# Nanobody interface with a putative zinc ribbon domain-containing protein

Target, putative zinc ribbon domain-containing protein: MIFMENFENQKFCQSCAMPMTEELYGTNADGSKNDEYCIYCFKDGEFTSDMTMEEMMNFCIEKMVEVHPEMDKEEASKMMNEVFPMLKRWAKD

Starting nanobody (VHH, numbered sequentially): QLQLVESGGGLVQAGGSMRLSCAASRNIVPYAVGWHRQAPGKQRELVAKISVFLIYYADSVKGRFTISRDNTKNTVYLQMNSLKVEDTAVYYCAAIDFYTLPEYWGQGTQVTVSS

All structures and binding effects here were computed, and only experiments could confirm them.

## CDR2 and CDR3 near target His68 and Glu70

The first variant made two replacements in the binder's CDR2, S51T and Y56D. Ser51 had only grazed target Ile2, while Tyr56 rested against target Glu70. The variant ranked lower than the starting design, which remained the baseline. No reliable binding pose emerged. Aspartate may have been repelled by Glu70, though its effect could not be separated from that of S51T.

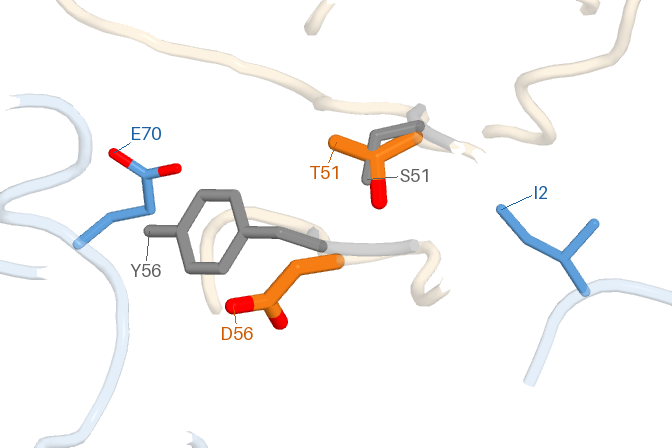
Y56D and S51T overlaid on the baseline pose, with old side chains in gray, new ones in orange, and target Ile2 and Glu70 in blue. These views use one predicted model apiece and draw its polar contacts as dashes; the discussion ignores those that don't recur across predictions.

In CDR3, I96N was paired with F98H. Ile96 had touched target Val67 and His68, and Phe98 lay against target Pro19, Met64 and His68, with a backbone hydrogen bond to the last. Binding was predicted to be weaker than for the baseline. The new contacts were uncertain, but polar side chains probably suited this largely hydrophobic patch less well.

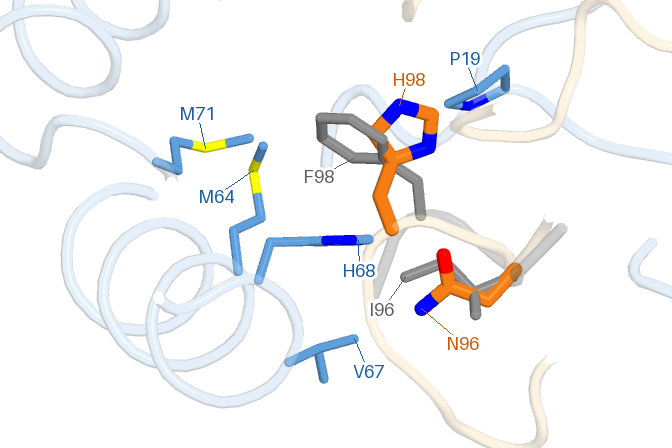
F98H and I96N with target Pro19, Met64, Val67 and His68.

F98R and Y99F changed the same Phe98 and its neighbour. Binder Tyr99 had hydrogen-bonded to the backbone of target Cys16 and touched that residue, Met18, Cys60, Lys63 and Met64. This pair ranked below the baseline and could not be placed with confidence. Burying arginine's charge among nonpolar residues was a plausible cost, alongside any effect of losing the tyrosine hydroxyl.

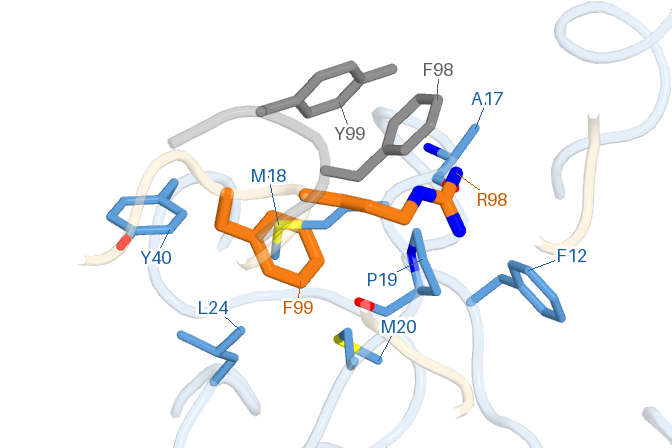
Y99F and F98R overlaid on the baseline pose, with target Phe12, Met18, Pro19 and Tyr40.

## Contacts across the three loops

P30N in CDR1 came with L54A in CDR2. Pro30 had sat against target Gln10, Pro19, Met20 and Thr21, and Leu54 against target Met71. The variant was predicted to bind more weakly than the baseline. Its pose was unresolved, but removing proline may have loosened CDR1, and alanine may have been too short to reach Met71.

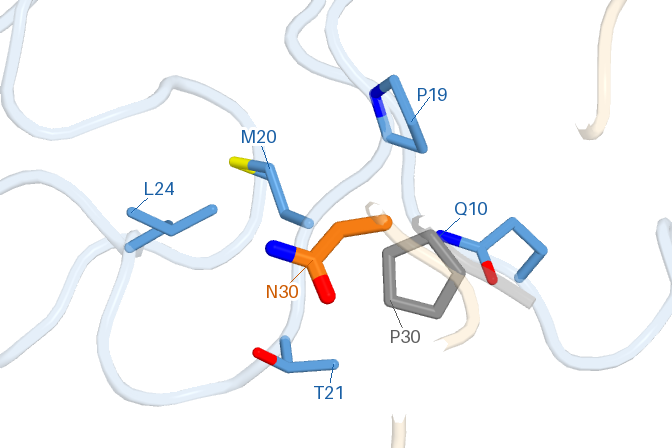
P30N with target Gln10, Pro19, Met20 and Thr21.

S51D and Y99K put charges at binder Ser51, which skimmed target Ile2, and Tyr99, whose target partners included Cys16, Met18 and Met64. The result ranked lower than the baseline, with no dependable pose. Lysine was probably a poor substitute for an aromatic ring among these sulfur-containing side chains, although the aspartate could also have contributed.

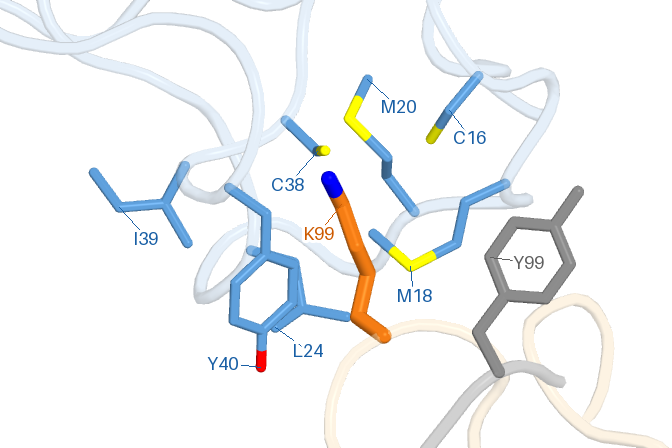
Y99K overlaid on the baseline pose, with target Cys16, Met18, Cys38 and Tyr40.

I96L and F98L placed leucine at the two binder positions covering target Pro19, Met64, Val67 and His68. Predicted binding was weaker than the baseline's, and the geometry was uncertain. Since both positions stayed nonpolar, shape apparently mattered too: leucine branches differently from isoleucine and lacks phenylalanine's flat face.

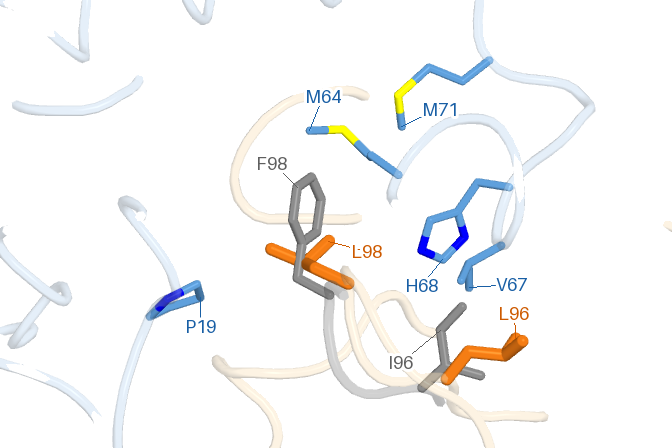
F98L and I96L with target Pro19, Met64, Val67 and His68.

The next variant combined V52S with Y99F. Binder Val52 had touched target Phe7, Phe12 and Pro19, and Tyr99 held its hydrogen bond to the target's Cys16 backbone. The variant ranked higher and became the baseline.

The binder settled into a shifted pose, where Ser52 kept the contacts with Phe12 and Pro19. Phe99 lay among target Met18, Pro19, Leu24, Cys38 and Tyr40, with a backbone hydrogen bond to target Lys63. Binder Asn27 and Val29 reached target Thr21, while binder Arg26 lost its salt bridge to target Glu23. The ring's new hydrophobic setting may have helped, but neither replacement could be credited alone.

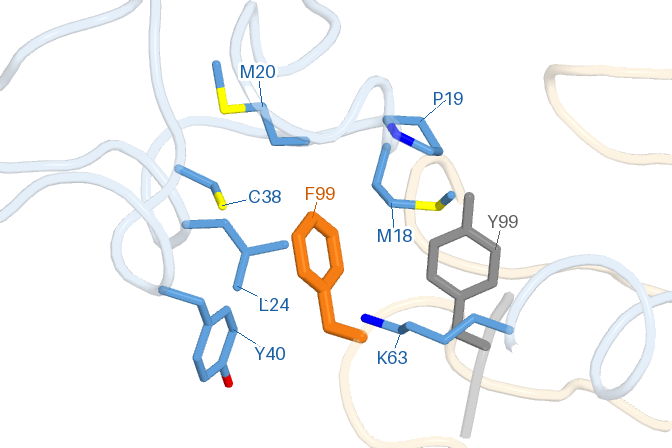
Y99F with the earlier binder overlaid on the new pose, beside target Met18, Pro19, Leu24, Cys38, Tyr40 and Lys63.

L54M was then tried with P102A. Binder Leu54 now touched target Met1, His68 and Met71, whereas Pro102 in CDR3 had no lasting target contact. This variant was predicted to bind far more tightly, and both replacements were carried into the baseline. Met54 had the same partners as leucine, and Ala102 gained none, so the contacts did not explain the improvement. Flexible methionine might have fitted more snugly, or removing proline might have relaxed CDR3.

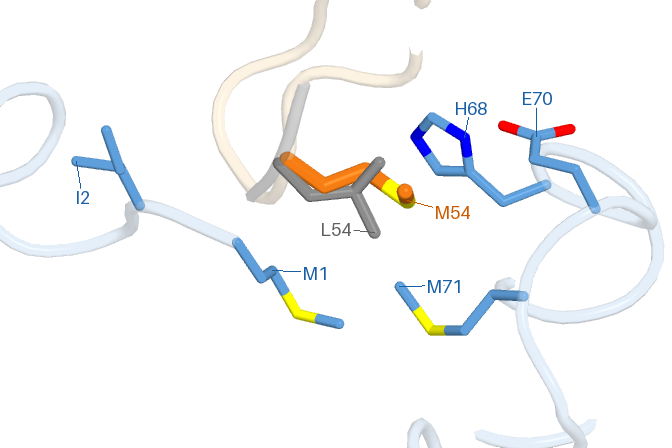
L54M with target Met1, His68 and Met71.

## The CDR2 face and its neighbours

K49F and S52Q altered two polar CDR2 residues. Lys49 had formed a salt bridge with target Glu70, touched His68 and hydrogen-bonded to the Val67 backbone. Ser52 in this baseline hydrogen-bonded to target Gln10, beside Phe12 and Pro19. The variant ranked far lower and gave no trustworthy pose. Phenylalanine could supply neither of lysine's polar interactions, a likely cost, and glutamine may have crowded its site.

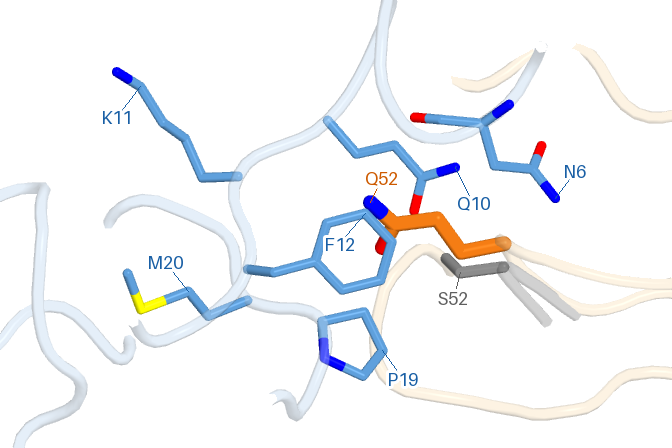
S52Q overlaid on the baseline pose, with target Gln10, Phe12 and Pro19.

S52V restored valine in place of the serine bonded to target Gln10, while D97E lengthened a CDR3 residue that just brushed target Val67. Together they ranked below the baseline. Val52 still touched target Phe12 and Pro19 but lacked the hydrogen bond, and Glu97 remained marginal. The lost bond or an effect of glutamate on the loop could have been responsible, so this did not show that valine itself was unfavorable.

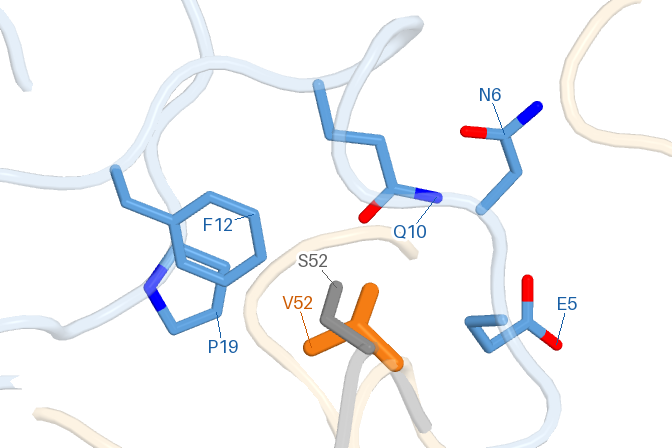
S52V with target Glu5, Gln10, Phe12 and Pro19.

P30T accompanied F53S. Binder Pro30 had rested on target Thr21 and Leu24, and Phe53 was surrounded by target Phe3, Phe12, Pro19, Met64, Met79 and Met80. The prediction was for much weaker binding than the baseline's. No pose was convincing, but serine probably left that hydrophobic pocket unfilled, and threonine may have made CDR1 less rigid.

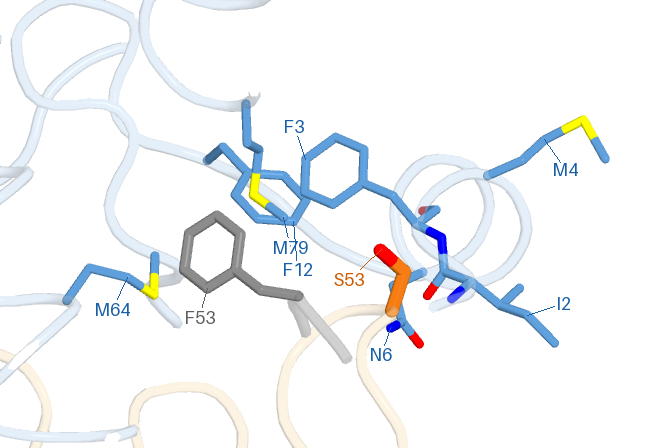
F53S overlaid on the baseline pose, with target Phe3, Phe12, Met64 and Met79.

R26N and M54N introduced two asparagines. Binder Arg26 no longer had a consistent partner, while Met54 lay against target Met1, His68 and Met71. The variant ranked far below the baseline, and its placement was unclear. A short amide between the target's methionines seemed the likelier cause, though losing arginine's charge could have mattered too.

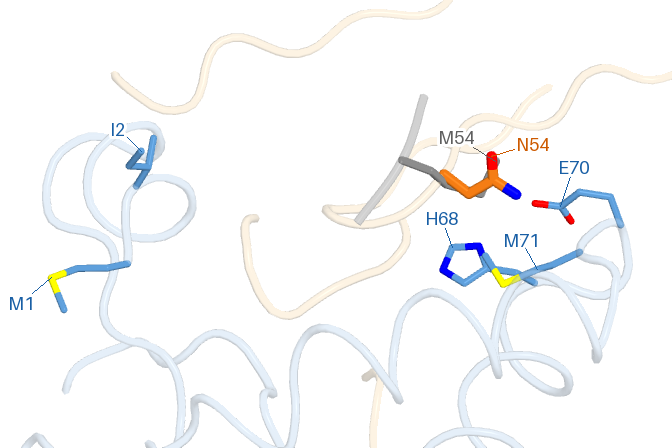
M54N with target Met1, His68 and Met71.

S51Q and F53I changed binder Ser51, now hydrogen-bonded to target His68, and the pocket-filling Phe53. This combination was predicted to bind far more weakly than the baseline. Gln51 kept a bond to His68, but Ile53 only grazed target Ile2 and Phe3. The bond from binder Ser52 to target Gln10 disappeared, as did some CDR1 packing. The lost pocket contacts suggested that a smaller, branched hydrophobe could not stand in for the ring.

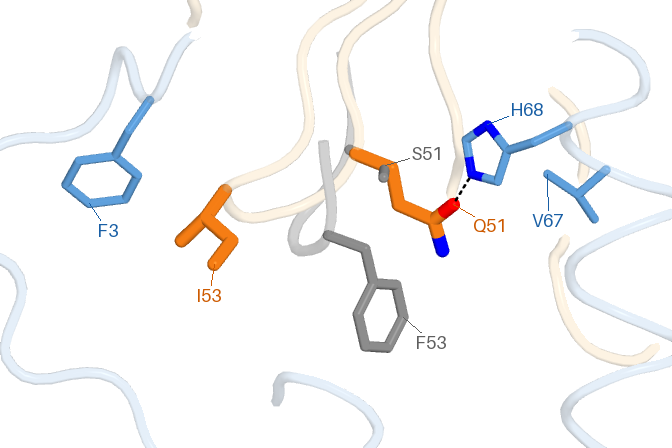
F53I and S51Q with the earlier binder overlaid on the new pose, beside target Phe3, Val67 and His68.

## CDR3 and the other loops

P30D and L101F replaced binder Pro30, which touched target Thr21 and Leu24, and Leu101, which touched target Glu66. The variant ranked much lower than the baseline. Phe101 spread across target Lys63, Glu66 and Val67, but Asp30 kept only Leu24, and binder Phe99 lost its backbone hydrogen bond to Lys63. The added packing apparently did not offset the disturbance to both loops.

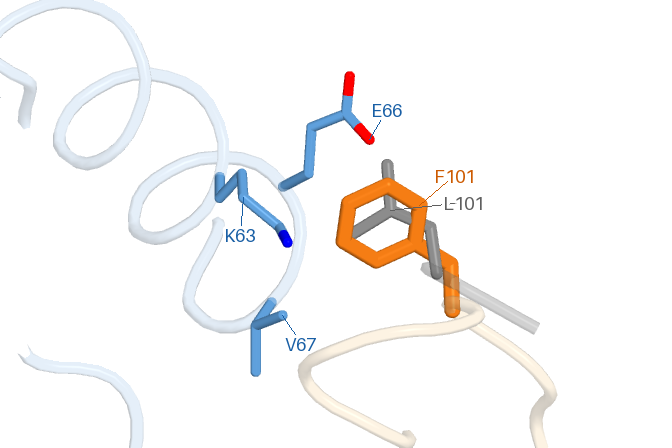
L101F with target Lys63, Glu66 and Val67.

S52V and F99Y returned two binder positions to their starting residues. Ser52 had bonded to target Gln10, and Phe99 sat among target Met18, Pro19, Leu24, Cys38 and Tyr40. The variant was predicted to bind more tightly and became the baseline.

Tyr99 kept the ring's contacts and added hydrogen bonds to the backbone of target Met18 and Pro19. Val52 touched target Glu5, Phe12 and Pro19, and formed a backbone-to-backbone hydrogen bond with Glu5. Binder Pro30 lost contact with target Thr21. The opposite pair of replacements had ranked higher earlier, so their value seemed to depend on context: in the shifted pose, the hydroxyl could find new backbone partners without displacing the ring.

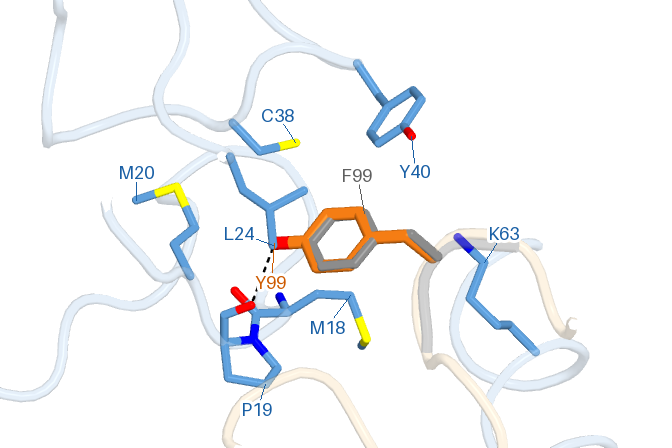
F99Y with target Met18, Pro19, Leu24, Cys38 and Tyr40.

S51Y was combined with I96L. Binder Ser51 had touched and hydrogen-bonded to target His68, and Ile96 lay against target Val67. The pair ranked far lower than the baseline and yielded no reliable pose. Tyrosine may have been too bulky beside His68, and leucine may have fitted Val67 less well.

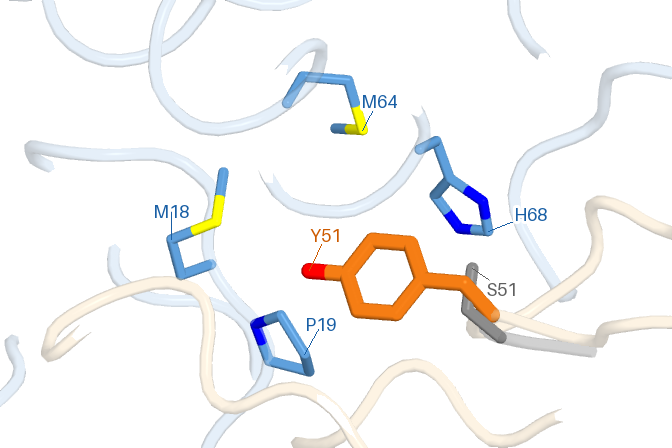
S51Y overlaid on the baseline pose, with target Met18, Pro19, Met64 and His68.

## The whole interface

The best design overall was the baseline reached with S52V and F99Y: QLQLVESGGGLVQAGGSMRLSCAASRNIVPYAVGWHRQAPGKQRELVAKISVFMIYYADSVKGRFTISRDNTKNTVYLQMNSLKVEDTAVYYCAAIDFYTLAEYWGQGTQVTVSS

It ranked far higher than the start and had a confidently predicted interface. Because positions 52 and 99 had reverted, its only net replacements were L54M and P102A, which were never tested separately. Binder Val52, Phe53 and Ile55 formed backbone-to-backbone hydrogen bonds with target Glu5, Phe3 and Met1, respectively, resembling a pair of strands.

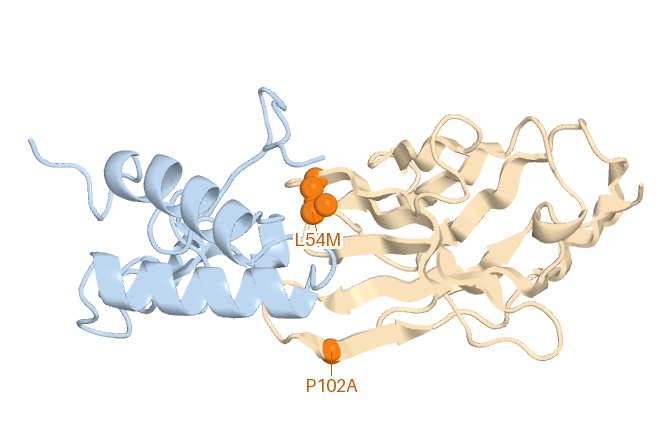
The final complex, with the target in pale blue, the binder in pale orange, and the side chains changed by L54M and P102A as orange spheres.

The predictions favored aromatic rings at three binder positions: Phe53 in the pocket lined by target Phe12, Met64 and Met79, Phe98 between target Pro19 and His68, and Tyr99 beside target Leu24 and Tyr40, where phenylalanine also fitted. Around them they favored flexible, nonpolar Met54 against target Met71, together with Ala102, and β-branched Ile96 against target Val67. Positively charged Lys49 paired with target Glu70, and small, polar Ser51 bonded to target His68. Binder position 52 accepted valine or serine depending on context, and position 30 kept its rigid proline.

Since replacements always came in pairs, these single-position preferences remained inferences. On that basis, the predictions disfavored removing the rings at binder positions 53, 98 or 99, placing short or polar residues at 54, adding bulk at 51, and replacing Pro30, Lys49 or Ile96.